Interviewer: The target is a bacterial protein with a SpoU-type tRNA/rRNA methyltransferase domain, a family of enzymes that methylate RNA. The starting binder is a minibinder of 84 residues.
Target sequence: MYHILMVVILDSIRSTYNVGSIFRTADAAGVEKIYLCGITPQPIDRFGRLRPQFTKVSLGAEKTVPWERVKSASALIDRLKKEKYHIIAVEQDRRAVAYTKFRAPKKTAVIFGNEVSGISNPILKKADKIIEIPMRGKKESLNVSVAAGIIMFSILYS
Starting binder: MKTKEEKLEEKFDKIDDKLFLELLAASKESNEKGATVEEARAALKKIYEDYASKVSHPLLLESLPYIFEVVLEFAIEEIKDRNQ

The two are predicted to dock like this:
């Protein structure tokens, strides 16, 4: 019973390993499409070949999960809003609600940001909701691929 | 055992990453000092042109303008946000 249509926006994630891991998890969770925005690496290199570092972790998910390279996350968000997607940013932010208290609408786009700088404030302001994974230990954040796994499964299996 | 193409791709990725980081740093500095969009564009363009002047490979020449445009859009959005 999966009535939620989820797309994922990867905004300037720099690690090919993180992107590949997110593809594998997205396939398993039933994500409809991944958008590779900004400097986020594609599964293919400049020579048109699959990146070994990507495929080592993705295990072929780039062939099963539709994906598209998009230069501007800002422009993509505007387009998705016109398509009636509810835009969710995942970030540690005082405006955020705990992901456990969030109920995703039927058409949901989820944004994950850069490993170091996170999601820029202009992008956060475009989101309809900001959600977070509350940290209870001494660490202040999670690896973006781990956070993506938690959020994708939480929303799609809710 | 890396192929010639894998080694070249790694070299290009390092150049792309270095340009991206330098442009981001310049974008942050411009915004912190209250730069206009025109001033930020000029600062980022100077860095981009320095990188572009050192490059002859067609695939790297293609990627550098893309990176410049990505960071420039970010800079413009941040400046507009500051003014709201």
């Amino acid at each position: 019973m999966y009535h939620i249509l989820m797309v994922v926006i990867l905004d300037s994630i720099r690690s090919t390993y993180n992107v590949g891991s997110i593809f594998r998890t997205a396939d398993a969770a039933g994500v409809e499409k991944i958008y590779l925005c900004g400097i986020t690496p594609q599964p293919i290199d400049r020579f048109g070949r699959l990146r070994p570092q990507f495929t080592k972790v993705s295990l072929g998910a780039e062939k099963t999960v539709p994906w598209e390279r998009v230069k501007s996350a800002s422009a993509l968000i505007d387009r998705l809003k016109k398509e009636k997607y509810h835009i969710i940013a995942v970030e540690q932010d005082r405006r955020a609600v705990a992901y456990t208290k969030f109920r995703a609408p039927k058409k949901t786009a989820v944004i994950f940001g850069n490993e170091v700088s996170g999601i820029s404030n202009p992008i956060l302001k475009k989101a309809d909701k900001i959600i977070e994974i509350p940290m209870r230990g001494k660490k202040e954040s999670l690896n973006v691929s781990v956070a993506a796994g938690i959020i994708m499964f939480s929303i799609l299996y809710s | 055992m890396k192929t010639k193409e894998e080694k070249l791709e790694e070299k290009f990725d390092k150049i792309d990453d270095k340009l991206f980081l330098e442009l981001l740093a310049a974008s942050k500095e411009s915004n912190e000092k209250g730069a206009t969009v025109e001033e930020a564009r000029a600062a980022l363009k100077k860095i981009y042109e320095d990188y572009a002047s050192k490059v002859s490979h067609p695939l790297l020449l293609e990627s550098l303008p893309y990176i410049f445009e990505v960071v420039l859009e970010f800079a413009i959005e941040e400046i507009k946000d500051r003014n709201q």
How does this design sit on the target?

Designer: It is a three-helix protein that uses two of its helices, the first and the third. Helix 1 lays a row of acids, Glu5, Glu9, Asp13, Asp16 and Asp17, along a basic patch of the target made of Arg14, Arg46, Arg49 and Arg51. Among them, the binder's Phe12 packs on Arg46 and its Phe20 on Arg14 and Ile39. Helix 3 starts with Leu59 against the target's Arg46 and Phe47, crosses Gly38, Arg69 and Lys71 through Tyr66, Glu69 and Val70, and ends near Ser72, Ser74, Asn121, Pro122 and Lys125. One awkward spot is Glu9, which pairs with arginines but also lies close to the target's Asp45, a like charge. Every structure here is a model and every effect on binding an estimate from it; none has been tested by experiment.

Interviewer: Take Tyr66, in the middle of helix 3. What does Y66W do?

Designer: Tyr66 hydrogen-bonds to the backbone of the target's Gly38 and packs on Gly38, Arg69 and Lys71. With tryptophan there, predicted binding is far stronger, and the mutant becomes the incumbent. Trp66 keeps the hydrogen bond to the Gly38 backbone and now packs on Arg69, Val70 and Lys71. The likely reason is size: a larger aromatic surface can cover more of this stretch without giving up the polar contact.

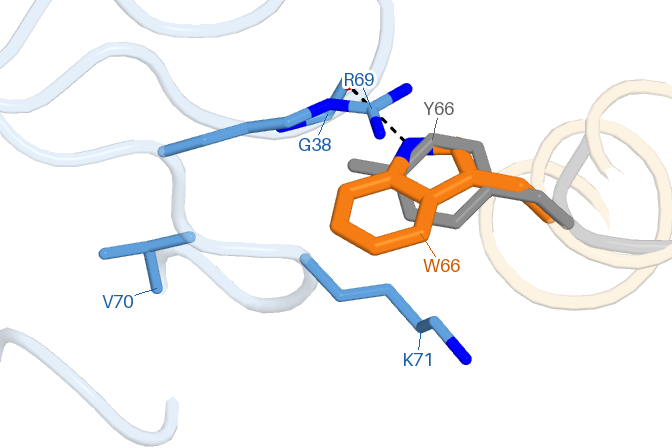
Y66W in close-up, with the old side chain gray, the new one orange, and the target's Gly38, Arg69, Val70 and Lys71 blue. In every panel, a dashed line is a polar contact in that particular model; the text counts only contacts that most of the models share.

Interviewer: With Trp66 in place, move to the end of helix 3. Asp81 faces a lysine there. What about D81F?

Designer: Asp81 makes a salt bridge with the target's Lys125 and packs on Lys125 and Pro122. The mutation gives that charge pair away, yet the mutant scores plainly above the incumbent and replaces it. Phe81 packs on Asn121, Pro122 and Lys125. An aromatic ring suits a proline and the long carbon chain of a lysine, which may outweigh the lost salt bridge.

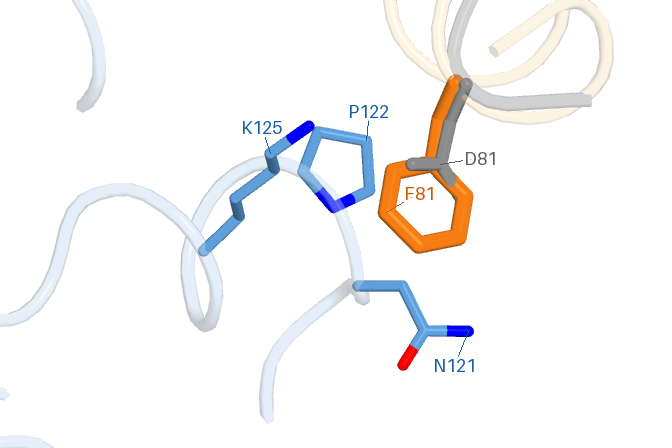
D81F in close-up with the target's Asn121, Pro122 and Lys125.

Interviewer: The incumbent now carries Y66W and D81F. Next is a triple mutant, L8I+D13F+E73D, with two changes in helix 1 and one in helix 3.

Designer: Leu8 packs on the target's Phe47, Asp13 forms salt bridges with Arg46 and Arg51, and Glu73 hydrogen-bonds to Ser72 and packs on it. The triple mutant is a far poorer predicted binder, so the incumbent stays. Ile8 still packs on Phe47. Phe13 only packs on Arg51, and Asp73 does little more than graze Lys71. Lost polar contacts at 13 and 73 may both contribute, but the three mutations can't be separated here.

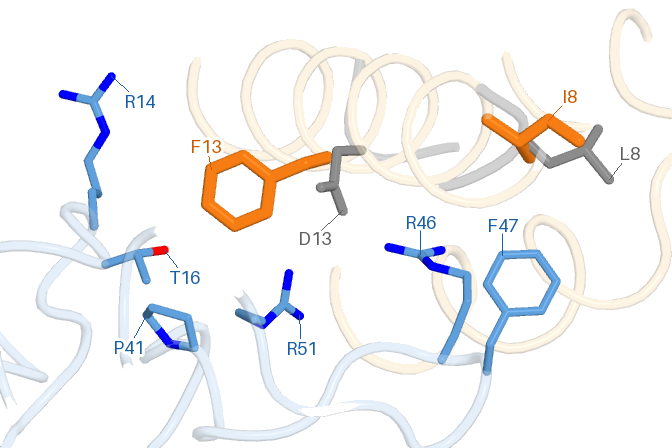
L8I and D13F in close-up, with the target's Arg46, Phe47 and Arg51 among the residues drawn.

Interviewer: What about the very last residue, Gln84, in the loop after helix 3? The mutation is Q84I.

Designer: Gln84 hydrogen-bonds to the target's Lys125. Predicted binding is plainly reduced by the change, and the incumbent holds. Ile84 has only a marginal contact with Lys125. A greasy side chain can't replace a hydrogen bond to a charged lysine, which is probably the cost.

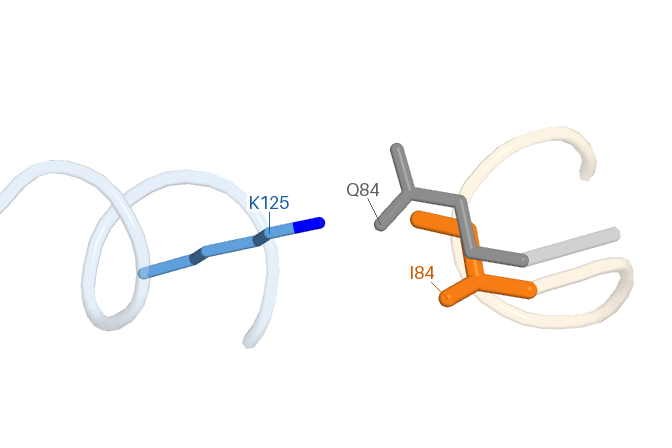
Q84I in close-up with the target's Lys125.

Interviewer: Now E9D+D13E+W66Y. The two acids in helix 1 swap lengths, and position 66 returns to tyrosine.

Designer: In the incumbent, Glu9 and Asp13 each form salt bridges with Arg46 and Arg51, and Glu9 also packs on Asp45 and Arg46. Trp66 holds the Gly38 backbone and packs on Arg69, Val70 and Lys71. The predicted effect is strongly negative, and the incumbent is kept. Asp9 retains both salt bridges and adds a side-chain hydrogen bond to the backbone of Arg46, while Glu13 keeps only the one to Arg51. Tyr66 returns to its old contacts and loses Val70. The loss of tryptophan is the natural suspect, since the reverse change on its own was a large gain, but this mutant doesn't isolate it.

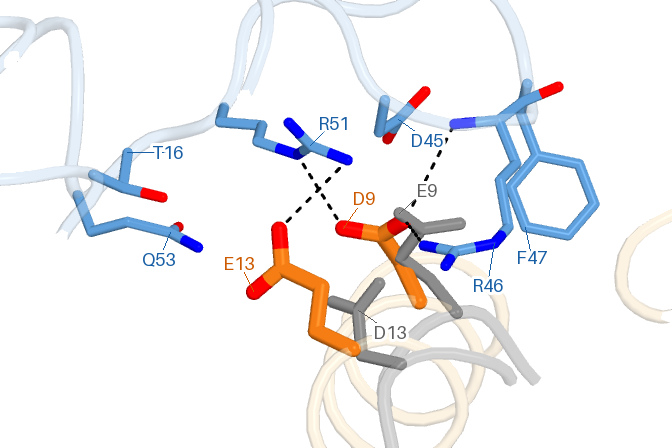
E9D and D13E in close-up, with the target's Asp45, Arg46 and Arg51 among the residues drawn.

Interviewer: Then consider Asp13 by itself, as D13L.

Designer: That removes an acid with salt bridges to both Arg46 and Arg51. Predicted binding is essentially unchanged, so the incumbent remains. Leu13 has only slight contact with the two arginines. Nearby, the binder's Phe12 gains packing on the target's Phe47, while Glu9 loses its packing on Arg46. Perhaps the loss is cushioned because Glu9 and Asp16 are also there to offer negative charge to Arg46.

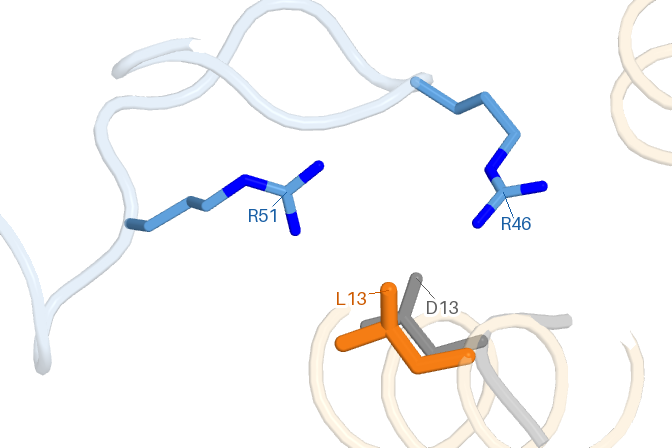
D13L in close-up with the target's Arg46 and Arg51.

Interviewer: The next mutant is M1E+K2R+E73D. Two of its mutations are at the start of the chain, and one is in helix 3.

Designer: Met1 and Lys2 have no steady contact with the target. Glu73 hydrogen-bonds to Ser72 and packs on it. This mutant scores far below the incumbent, which stands. Glu1 and Arg2 still touch nothing steadily, and Asp73 only brushes Lys71 and Ser72. The shorter acid losing its hold on Ser72 is the one visible change among the three, but it looks small beside so large a drop, so the contacts don't fully explain it.

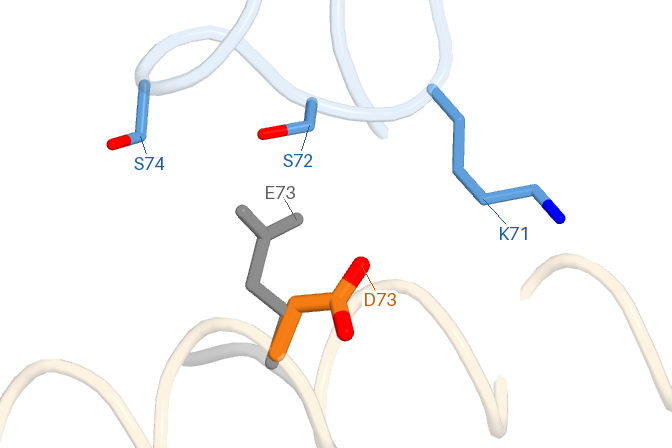
E73D in close-up with the target's Lys71, Ser72 and Ser74.

Interviewer: How about E49N+W66Y+F81D? It puts the starting residues back at 66 and 81 and adds a change in helix 2.

Designer: Glu49 has no steady contact with the target. Trp66 covers Arg69, Val70 and Lys71 and bonds to the Gly38 backbone, and Phe81 packs on Asn121, Pro122 and Lys125. The triple mutant is a much poorer predicted binder, and the incumbent is unchanged. The model doesn't place it reliably on the target, so no new contacts can be read. Giving up both large aromatics fits the result, though E49N can't be ruled out as a contributor.

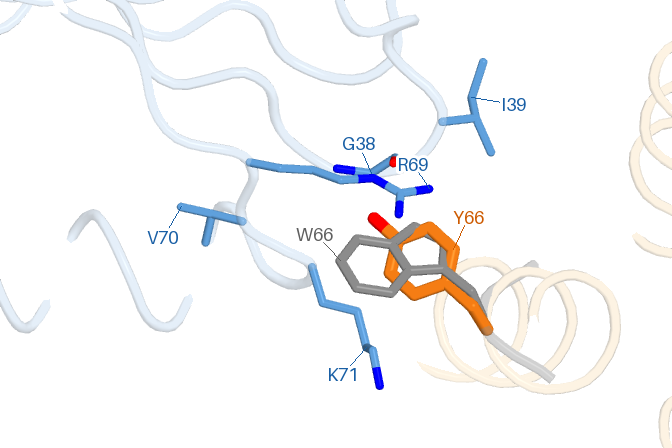
W66Y laid onto the earlier design's pose, with the target's Gly38, Arg69, Val70 and Lys71 among the residues drawn.

Interviewer: And E5D+S63W+F81V?

Designer: Glu5, in helix 1, packs on Phe47 and forms a salt bridge with Arg49. Ser63, in helix 3, has only a faint contact with Arg46, and Phe81 packs on Asn121, Pro122 and Lys125. Predicted binding is much weaker, and the incumbent carries on. Again the modeled position is too uncertain to describe contacts. Valine is smaller than phenylalanine and has no ring, so it may cover Pro122 less well, but a shortened acid and a bulky Trp63 arrive at the same time and could matter as much.

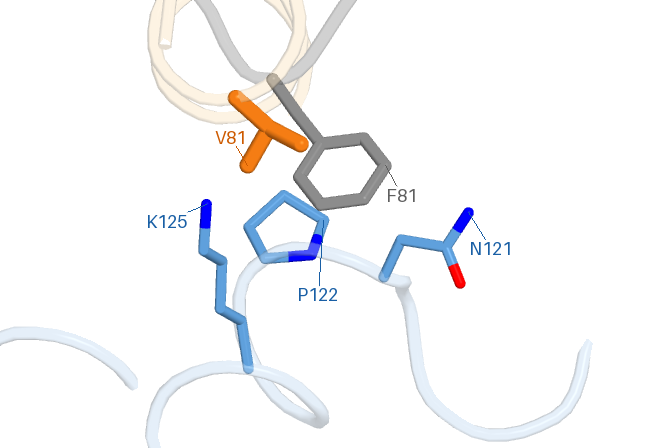
F81V in close-up with the target's Asn121, Pro122 and Lys125.

Interviewer: Phe81 alone, then. F81E puts an acid near Lys125 again, one carbon longer than the original aspartate.

Designer: Phe81 packs on Asn121, Pro122 and Lys125, with no charge pairing. The single mutant scores far below the incumbent, which keeps its place. There is no dependable pose, so whether Glu81 reaches Lys125 is unknown. The result suggests that a possible charge pair doesn't make up for the missing aromatic ring.

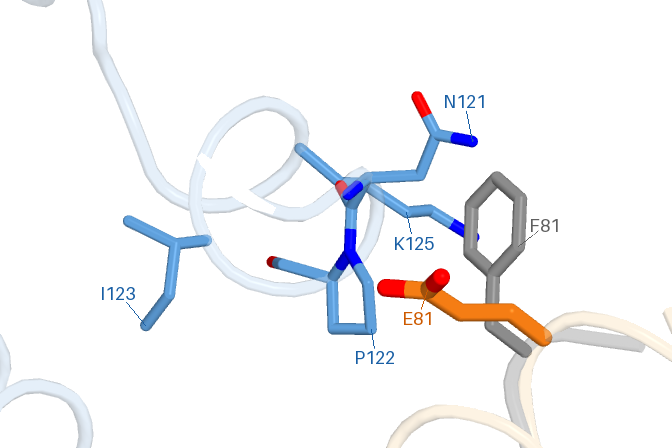
F81E laid onto the earlier design's pose, with the target's Asn121, Pro122, Ile123 and Lys125.

Interviewer: Next, E9D+L21E+F74Q, with two mutations in helix 1 and one in helix 3.

Designer: Glu9 has its salt bridges with Arg46 and Arg51 and its uneasy closeness to Asp45. Leu21 is at the edge of Arg14, and Phe74 at the edge of Ser120. The triple mutant is a better predicted binder by a plain margin and becomes the incumbent. Asp9 keeps both salt bridges and hydrogen-bonds with Arg46 through its side chain and its own backbone. Glu21 forms a salt bridge with Arg14, Gln74 hydrogen-bonds to Ser12, and the backbone of Phe12 bonds to Arg46. Polar side chains replacing greasy ones beside polar neighbors may well help, but the credit belongs to the group.

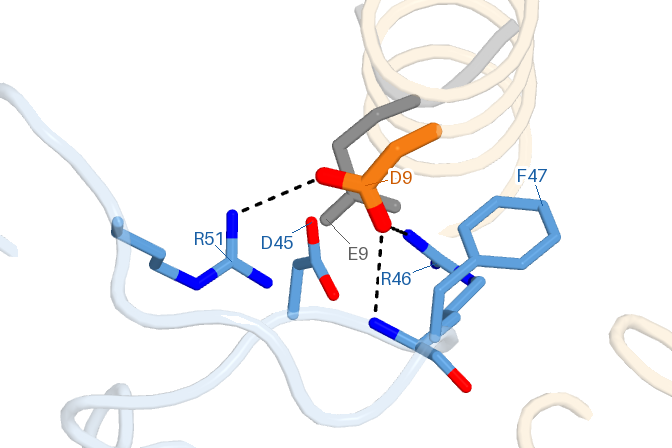
E9D in close-up with the target's Asp45, Arg46, Phe47 and Arg51.

Interviewer: On top of those five mutations, consider F20Y+Y51A+I67T.

Designer: Phe20 packs on the target's Arg14 and Ile39. Tyr51, in helix 2, and Ile67, in helix 3, have no steady contact with it. Predicted binding is improved, again plainly, and all three mutations are carried forward. Tyr20 packs on the same two residues, and positions 51 and 67 still touch nothing steadily. Elsewhere, Ser63 gains a hydrogen bond to Arg46 while the Phe12 backbone loses its own. That is close to an even trade, so the contacts don't explain the gain.

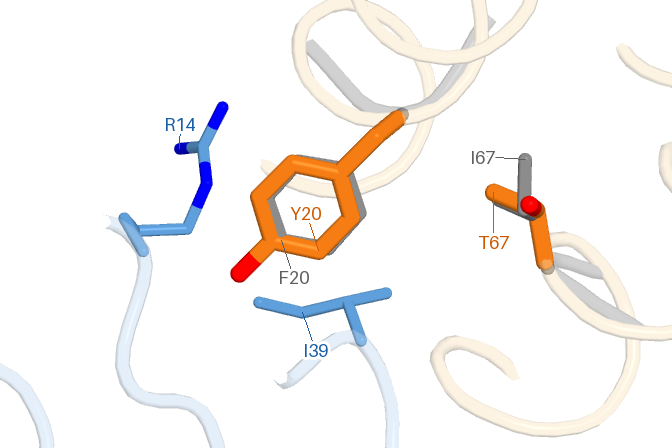
F20Y and I67T in close-up with the target's Arg14 and Ile39.

Interviewer: A larger aromatic could also go at the start of helix 3. What happens with L59W?

Designer: Leu59 packs on the target's Arg46 and Phe47. The mutant scores plainly below the incumbent, which is retained. Trp59 packs on the same two residues, but Asp9 across the interface loses its packing on Phe47. Tryptophan is much bulkier than leucine, so it may be crowding its neighbors here.

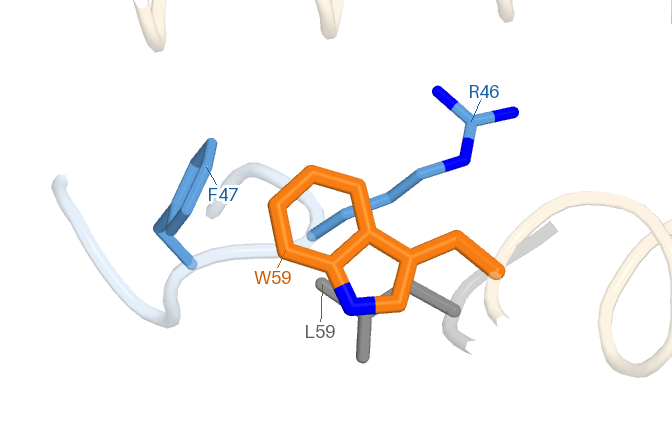
L59W in close-up with the target's Arg46 and Phe47.

Interviewer: And shortening an acid near the end of helix 3, with E77D?

Designer: Glu77 hydrogen-bonds to Ser74 and packs on Pro122. The predicted effect is close to nil, and the incumbent stays. Asp77 still packs on Pro122 but loses the bond to Ser74, while Gln84 gains packing on Lys125. The small loss and small gain may cancel.

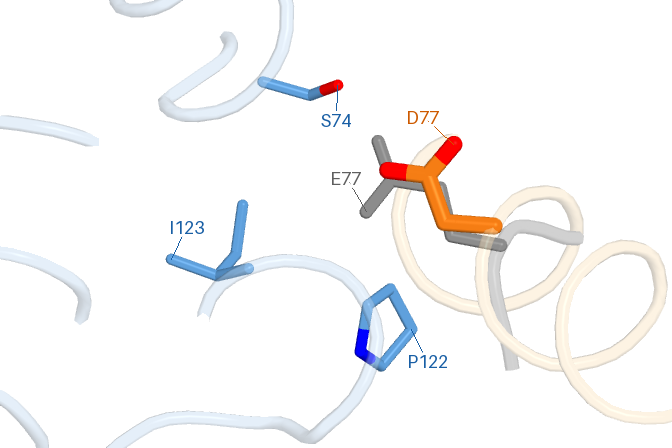
E77D in close-up with the target's Ser74, Pro122 and Ile123.

Interviewer: N31V is at the far end of helix 1. Does it matter?

Designer: Asn31 has no steady contact with the target. Predicted binding is unchanged, and the incumbent is kept. Val31 doesn't touch the target either, which fits the flat result.

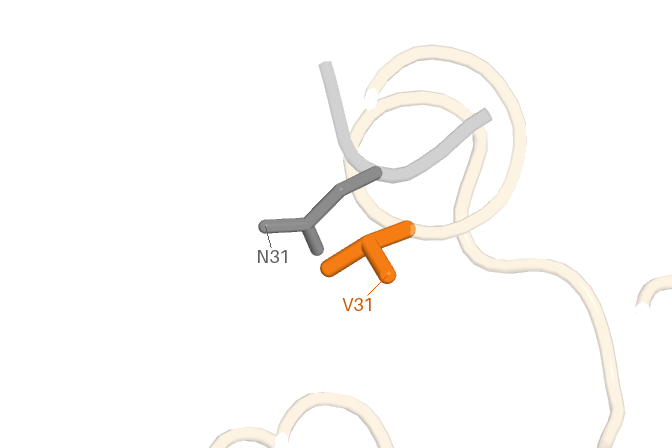
N31V in close-up, with no target residue near enough to be drawn.

Interviewer: What of S56T, in the loop before helix 3?

Designer: Ser56 also lacks any steady contact with the target. The mutant scores level with the incumbent, so nothing is carried forward. Thr56 is similar in character and equally remote from the interface.

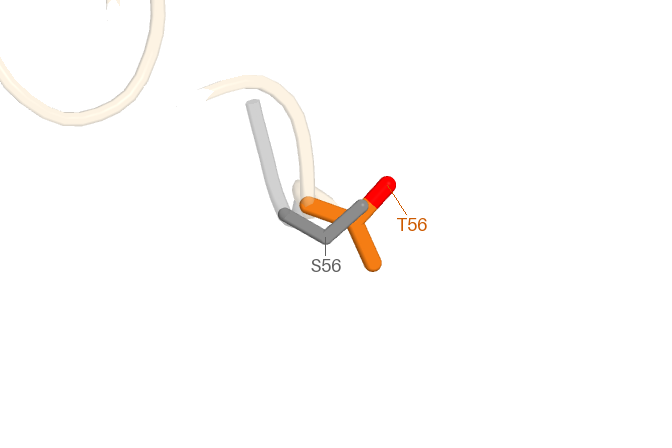
S56T in close-up, with no target residue near enough to be drawn.

Interviewer: Back to Glu73, this time alone, as E73L.

Designer: Glu73 hydrogen-bonds to Ser72 and packs on it. Predicted binding is about the same without it, and the incumbent stands. Leu73 just skims Lys71 and Ser72, while the binder's Val70 gains packing on Lys71, which may compensate. So losing the Ser72 bond isn't enough to account for the large drops in the two mutants that carried E73D.

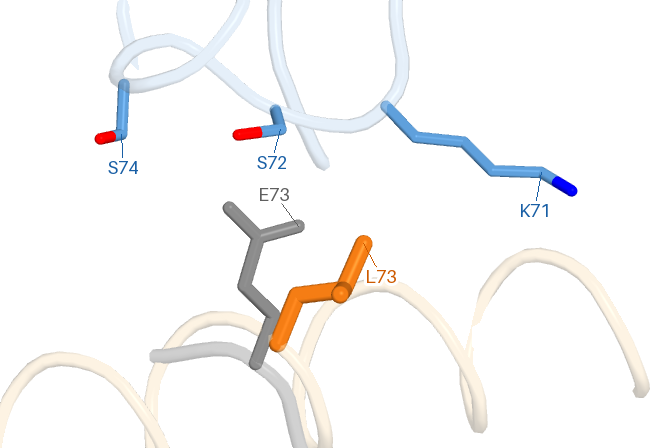
E73L in close-up with the target's Lys71, Ser72 and Ser74.

Interviewer: Which design comes out on top overall?

Designer: The incumbent with E9D, F20Y, L21E, Y51A, Y66W, I67T, F74Q and D81F. It is a far better predicted binder than the starting design.
Final binder: MKTKEEKLDEKFDKIDDKLYEELLAASKESNEKGATVEEARAALKKIYEDAASKVSHPLLLESLPWTFEVVLEQAIEEIKFRNQ

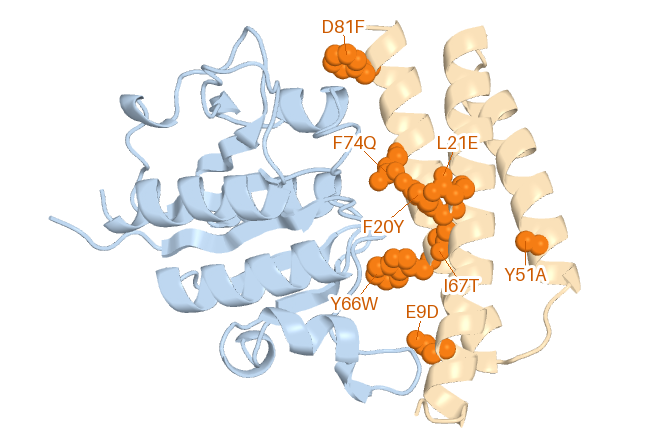
The whole final complex, with the target pale blue, the binder pale orange, and the side chains that differ from the start shown as orange spheres.

Interviewer: So what does this target want from a binder?

Designer: The predictions favor large aromatics at two places on helix 3. Position 66 wants tryptophan, which covers Arg69, Val70 and Lys71 while bonding to the Gly38 backbone. Position 81 wants phenylalanine against Pro122 and Lys125; aspartate and glutamate both score lower there, and valine appears only in a losing group. Bulk isn't welcome everywhere, though: at 59, leucine is favored over tryptophan.

Along helix 1, acids suit the arginine patch, but not every one is essential, since D13L changes almost nothing. Aspartate at 9 and glutamate at 21 look promising beside Arg46 and Arg14, as does glutamine at 74 beside Ser12, though those three were only tried together. Tyrosine at 20 also arrived in a group. At the end of the chain, Gln84 should stay polar to hold Lys125.

Positions 73 and 77 seem more tolerant. Leucine at 73 and aspartate at 77 are each neutral, while aspartate at 73 appears only in losing groups, for reasons the contacts leave open. What to avoid, then, is trading the aromatics at 66 and 81 for smaller or charged side chains, crowding position 59, or putting a greasy residue at 84.